The target was an XRE family transcriptional regulator from Enterobacterales.

Target sequence: MDGHTSPARFLAYLLTEHDISVTQLCDRCGLDSDIARAFLAGRLPVTQTLAEQLGTVFHTPGFWLTRQALWMRTESDADAPAGGDGTPPC

Starting binder sequence: SRAAREKTLRILFPSTVEMAADLIDEIMDEEDDDDEEIERHVRELQKRWFGPETKELLDEMFPEFVRRVRERRRERRAARRQ

Co-folded model of the target and the binder:
């Protein structure tokens, strides 16, 4: 995995390597399946709640928020700033 | 199980090396290779990233992880020069 791997792609990879389905993940940590699928599709960021839920499954409570923060920096650099601060809030 | 936790850590290892190198470079000068300070920062990051269930494995992997972080920081410095 290189420095361009998003939190969503990391989760997909972990699920594959552990042979865990999205349904099993949701059952194990109480995650809403619609939220899980939106996150895996890249439509939702890591939130505090999501980080905690994933952390209970993989024992990684702080990994997800840090990965998200660093991923956002990389995307910002690659996306060349527009000059305006049109970035939505968290 | 220990095996599942180990698999998770091995999968995340390359990313956590990159993350540590990024974050340590924000705190220390890129050319600063103080081993004790790097180790202190690595321990703080590992405590943040991983639950207590992984402590035994993290302790076993610590020398290799620190070595990789130092190597990665040196590689980044070298790449900037060329």
């Amino acid at each position: 995995m290189d420095g361009h791997t998003s939190p969503a792609r990391f989760l997909a990879y972990l699920l594959t390597e552990h042979d865990i389905s999205v349904t099993q993940l949701c059952d194990r940590c109480g995650l809403d399946s619609d939220i899980a699928r939106a996150f895996l599709a890249g439509r939702l960021p890591v939130t505090q709640t999501l980080a905690e839920q994933l952390g209970t499954v993989f024992h990684t409570p702080g990994f997800w928020l840090t990965r998200q923060a660093l991923w956002m920096r990389t995307e910002s650099d690659a996306d060349a700033p527009a000059g305006g601060d049109g970035t939505p809030p968290c | 199980s220990r095996a599942a936790r180990e698999k998770t850590l091995r999968i995340l290892f390359p990313s956590t090396v990159e993350m540590a190198a990024d974050l340590i470079d924000e705190i220390m000068d890129e050319e600063d290779d103080d081993d004790e300070e790097i180790e202190r920062h690595v321990r703080e990051l590992q405590k943040r990233w991983f639950g207590p269930e992984t402590k035994e494995l993290l302790d076993e992997m610590f020398p290799e992880f620190v070595r990789r972080v130092r190597e990665r920081r040196r590689e980044r410095r070298a790449a900037r020069r060329q």

All structures and binding outcomes described here were computed predictions, and none was measured experimentally.

The first variant changed A to G at position 4 and K to E at position 7 of the binder, and predicted affinity fell. Position 4 only grazed target H18 in either form. K7, in the first helix, had hydrogen-bonded to the backbone of target E17, whereas E7 lost that bond and kept only the contact with H18. An acid beside E17 was a plausible liability, though the swaps were not separated. The starting design remained the reference.

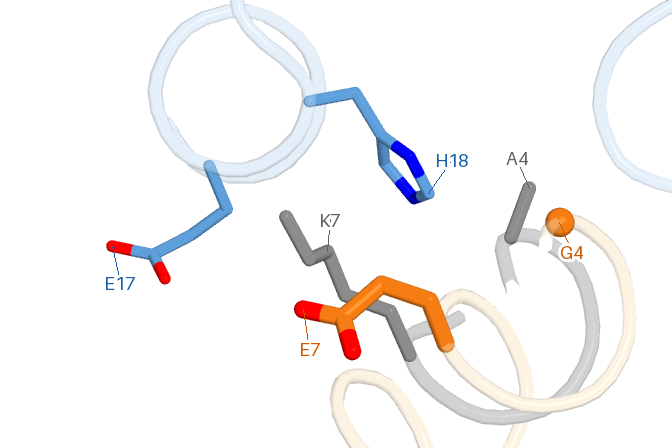
K to E at position 7 and A to G at position 4 near target E17 and H18, with old side chains gray, new ones orange and target residues blue. Throughout, dashed lines are the polar contacts of just the one model drawn; some don't hold up in repeat predictions, and the text doesn't count them.

Swapping T to L at position 8 and E to Q at position 53 was predicted to be severely damaging. T8 had hydrogen-bonded to target H18, and E53, in the third helix, had rested against target H59. The variant could not be placed reliably, so its contacts were unknown, but leucine is larger than threonine and has no hydroxyl to offer H18.

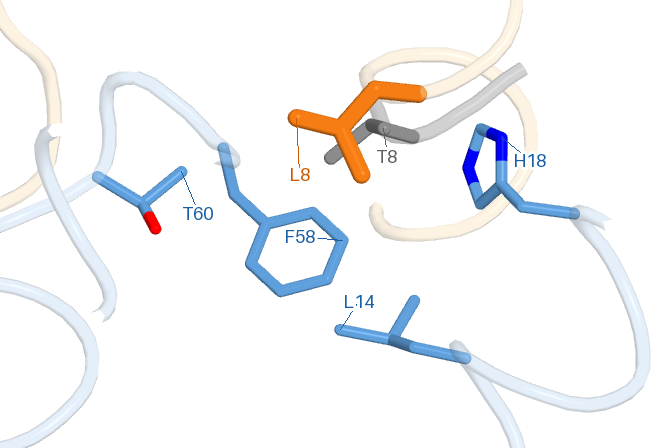
T to L at position 8, with target L14, H18, F58 and T60.

E to P at position 30 was predicted to be tolerated, with about the same outcome as the reference. Neither residue made lasting contact with the target from this loop, and the swap was not kept.

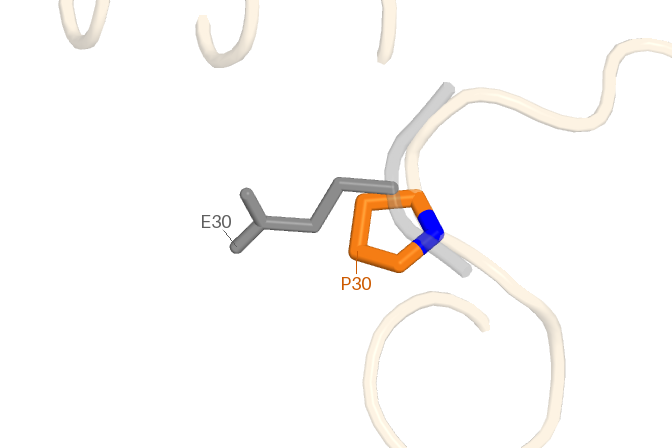
E to P at position 30, with no target residue close enough to draw.

With A to T at position 4 and W to M at position 49, the design was a poorer predicted binder. Position 4 still only brushed target H18. M49, at the end of the second helix, preserved the backbone hydrogen bonds to target G62 and F63 but lost the bond that W49 had made to target T66. Binder T16 also lost contact with F63. The missing indole, with its broad face and NH donor, seemed the likelier cause.

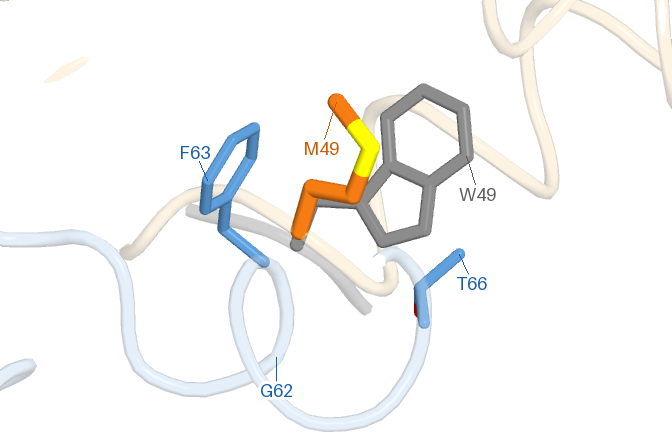
W to M at position 49, with target G62, F63 and T66.

P to K at position 14 together with R to Y at position 48 was predicted to boost binding. K14 lightly touched target M1, where proline had made no steady contact. Y48 retained the backbone hydrogen bond to target G62 and also lay against that residue. A glycine leaves room for a ring to approach, and removing a proline may have steadied the first helix, so either swap could have helped. This variant became the reference.

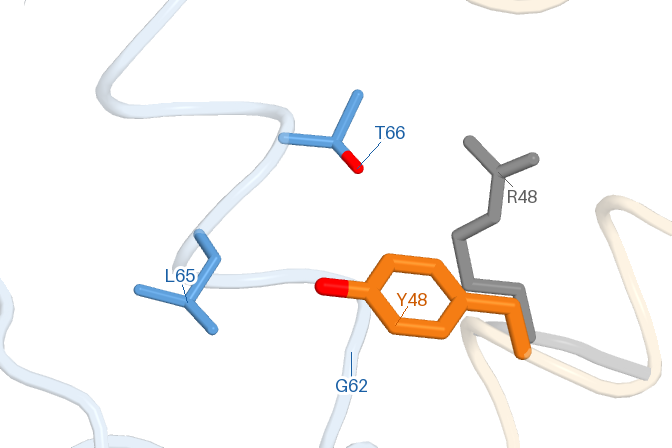
R to Y at position 48, with target G62, L65 and T66.

A to G at position 4 and E to K at position 53 left predicted affinity about level, and the reference stood. G4 stayed at the fringe of target H18, while K53 gave up the hydrogen bond and most of the contact that E53 had with target H59. That bond therefore appeared dispensable, and the tolerance of G4 pointed to E7 as the problem in the first variant.

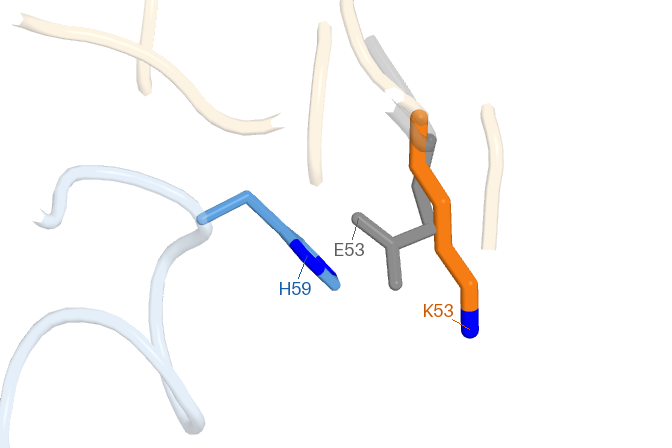
E to K at position 53, with target H59.

The next variant combined K to Y at position 7 with K to W at position 14, and predicted affinity fell sharply. Y7 lay against target E17 and H18 and hydrogen-bonded to E17, replacing the lysine's bond to its backbone. W14, like K14, only skimmed target M1. The contacts did not explain so large a drop, although losing positive charge near E17 may have contributed.

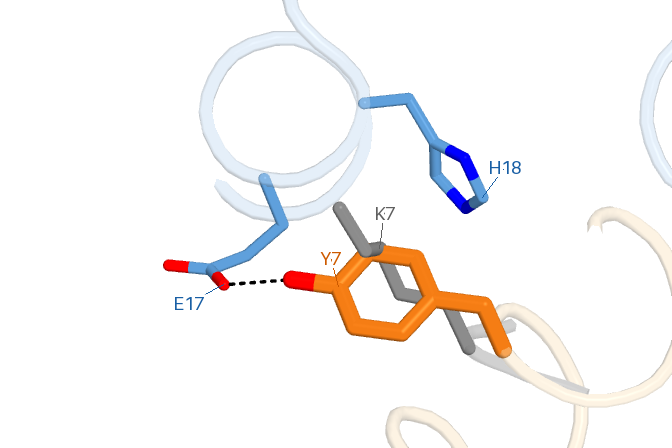
K to Y at position 7, with target E17 and H18.

T to S at position 8 with M to F at position 19 was predicted to diminish binding greatly. S8 hydrogen-bonded to the backbone of target F58 instead of to H18. F19 still met target F63, R67 and L70 but no longer T66, suggesting that a rigid ring fitted less well than flexible methionine. Binder I11 also lost target L14, and binder Y48 lost its backbone bond to G62. Neither swap could be blamed alone.

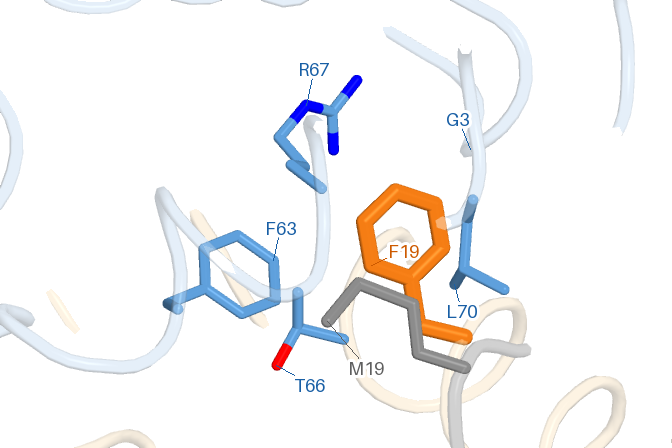
M to F at position 19, with target G3, F63, T66, R67 and L70.

R to M at position 5 was predicted to be advantageous. Both side chains rested against target H59 from near the start of the first helix, so the contacts offered no clear explanation. An uncharged, hydrophobic chain may have suited the histidine ring better than a positive one. The swap was carried into the reference.

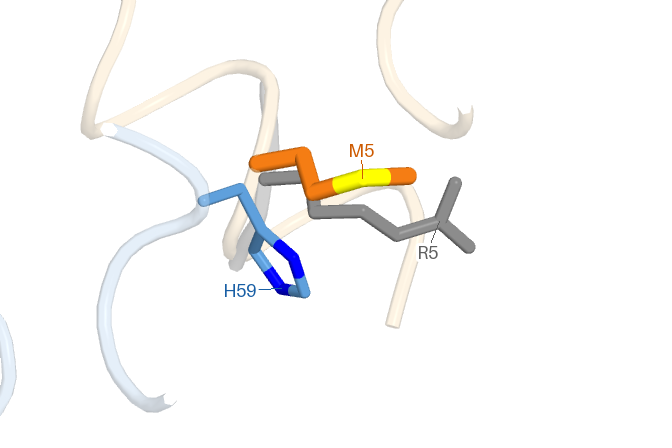
R to M at position 5, with target H59.

When S to A at position 15 was paired with E to Q at position 53, predicted affinity rose. A15 lay against target F10 as serine had, and Q53 stayed against target H59 without the hydrogen bond. Binder W49 gained contact with target G62. Alanine favors helices and suits an aromatic neighbor, though its share of the gain was not isolated. Both swaps entered the reference, and the presence of Q53 here implicated L8 in the second variant.

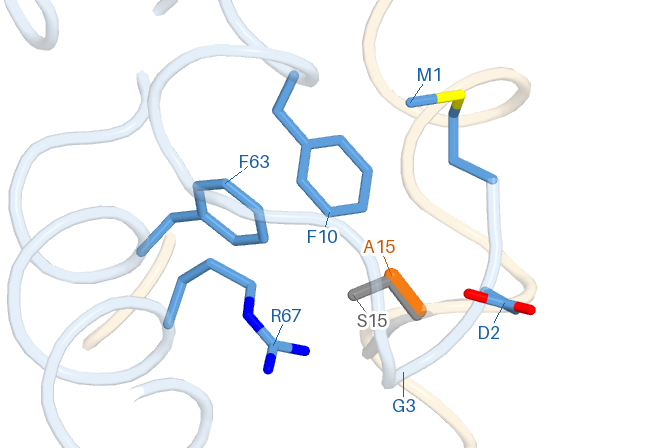
S to A at position 15, with target M1, D2, G3, F10, F63 and R67.

L to P at position 12 and E to Y at position 18 gave a far poorer predicted binder. Binder L12 had nestled against target F10 and F63, and binder E18 had touched target G3. No dependable bound arrangement emerged. Proline probably both disrupted the first helix and removed a hydrophobic anchor, but Y18 may have played a part.

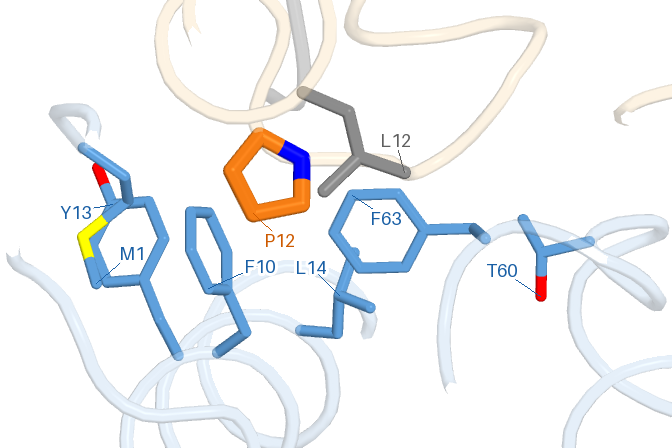
L to P at position 12, laid onto the earlier design's pose, with target F10, L14, T60 and F63.

Changing L to W at position 23 and F to P at position 50 was predicted to be highly damaging. L23 had met target L70, and F50, in the loop after the second helix, had leaned on target T60. The modelled position of this variant was too uncertain to read contacts from. Tryptophan may have been too bulky, or proline may have distorted a stretch whose backbone bonded to target H59, G62 and F63.

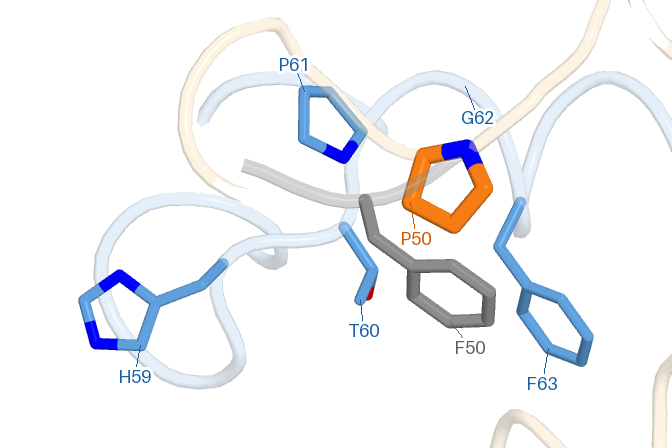
F to P at position 50, with target H59, T60, P61, G62 and F63.

For L to Y at position 23 plus Y to W at position 48, predicted affinity fell steeply. Y23 left target L70 and only grazed P88 in the target's tail. W48 kept its interactions with target G62, added hydrogen bonds to T66 and the G86 backbone, and reached P88 and P89, while binder W49 lost its side-on contact with G62. Contacts with a probably flexible tail may have been worth little beside the lost leucine pairing.

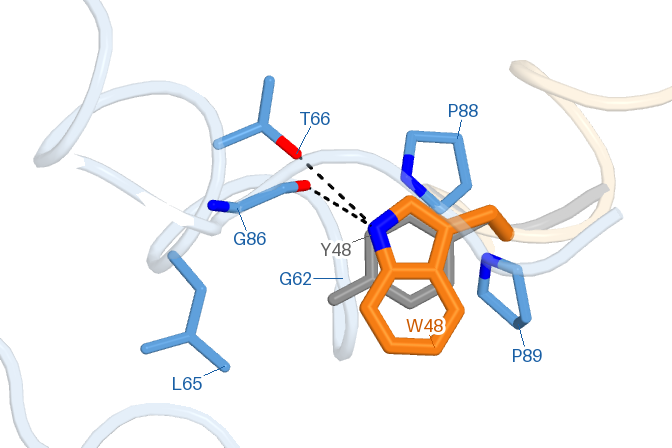
Y to W at position 48, with target G62, L65, T66, G86, P88 and P89.

Y to N at position 48 and W to S at position 49 were together predicted to diminish binding markedly. The backbone hydrogen bonds to target G62 and F63 survived, but the smaller side chains no longer covered G62 or reached T66, and binder T16 lost F63. Backbone bonding apparently could not make up for the missing rings.

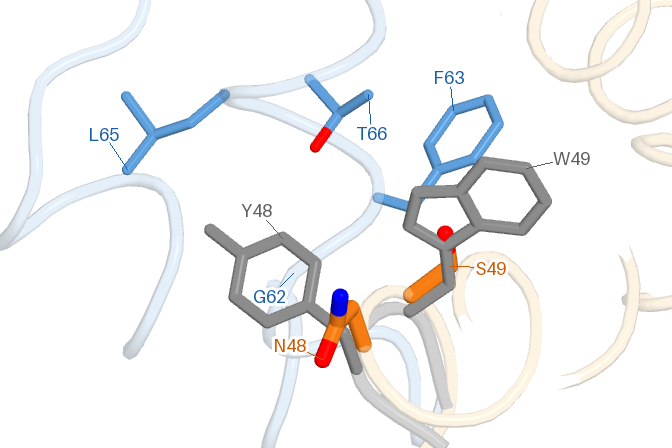
W to S at position 49 and Y to N at position 48, with target G62, F63, L65 and T66.

M to R at position 19 made a much poorer predicted binder. Methionine had sat among target F63, T66, R67 and L70, whereas arginine kept only T66 and brought its positive charge close to target R73. Binder L23 lost L70, and the salt bridge from binder E26 to R73 disappeared. Charge repulsion and lost hydrophobic contact probably loosened this end of the helix.

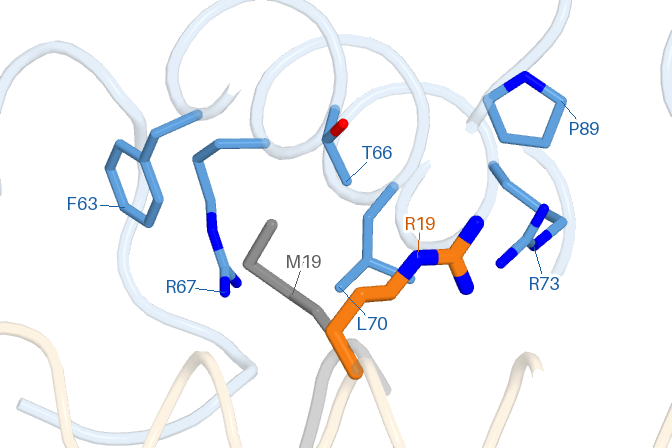
M to R at position 19, with target F63, T66, R67, L70 and R73.

T to K at position 16 was predicted to be damaging. Threonine had touched target F63, while lysine found no steady partner, and a new contact between binder F50 and F63 did not compensate. A compact, uncharged residue seemed better suited to this ring.

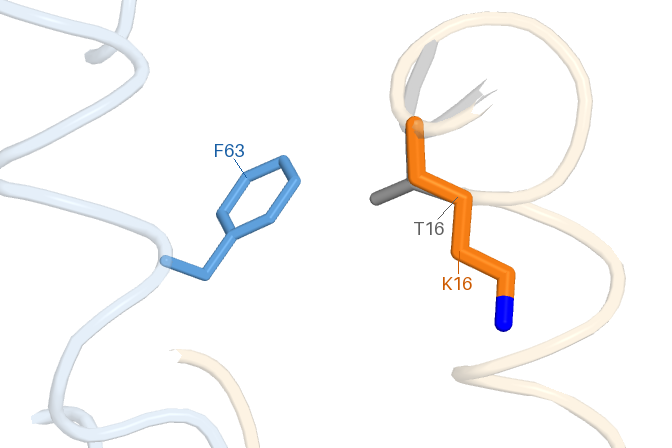
T to K at position 16, with target F63.

With T to E at position 8 and K to H at position 14, predicted affinity fell a long way. T8 had touched target L14 and hydrogen-bonded to H18, whereas E8 lay against H18 and bonded to H59. Binder H14 engaged target M1 instead of D2. Binder K7 lost its close packing with E17 and H18, and binder I11 lost L14. Every replacement of T8 had accompanied a large drop, suggesting a snug threonine site, though none was tried alone.

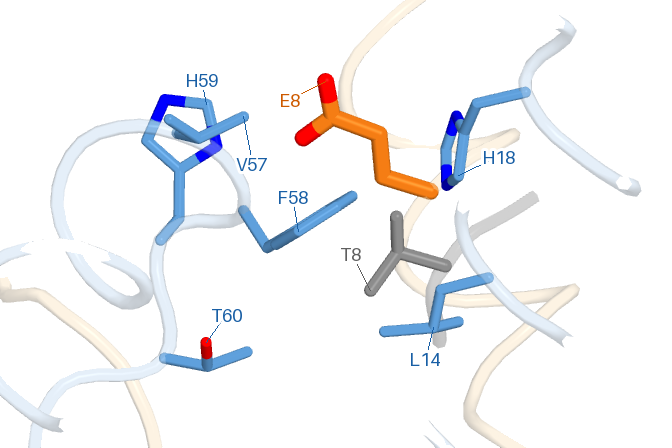
T to E at position 8, with target L14, H18, F58 and H59.

The best design was the reference carrying R to M at position 5, P to K at position 14, S to A at position 15, R to Y at position 48 and E to Q at position 53. It was a far better predicted binder than the start, with a confidently modelled interface.

Final binder sequence: SRAAMEKTLRILFKATVEMAADLIDEIMDEEDDDDEEIERHVRELQKYWFGPQTKELLDEMFPEFVRRVRERRRERRAARRQ

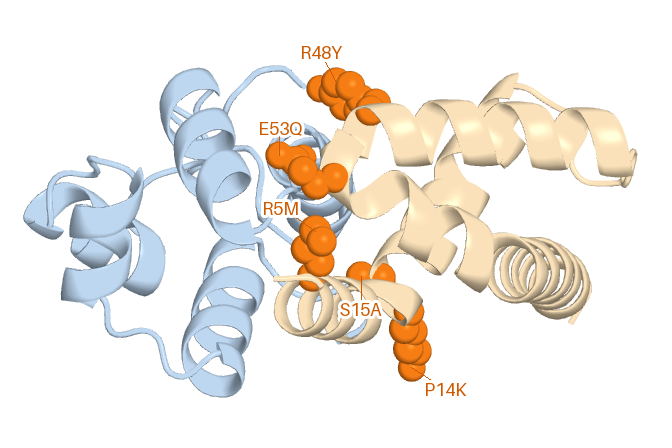
The final complex, with the target pale blue, the binder pale orange and side chains that differ from the start as orange spheres.

Overall, the predictions favored a first helix presenting hydrophobic I11, L12, A15, M19 and L23 to the target surface formed by F10, Y13, L14, F63 and L70, with compact T16 beside F63. Around that core, the favored designs had lysine at position 7 for target E17, threonine at position 8 for H18, and glutamate at position 26 for R73. They also placed uncharged M5 and Q53 against target H59, and aromatic Y48, W49 and F50 along the target stretch from T60 to T66, supported by backbone hydrogen bonds.

The clearest things to avoid were positive charges at binder positions 16 and 19. On the weaker evidence of paired swaps, the predictions also disfavored replacing K7 or T8, putting rings at positions 19 or 23, shrinking W49, and introducing proline at positions 12 or 50.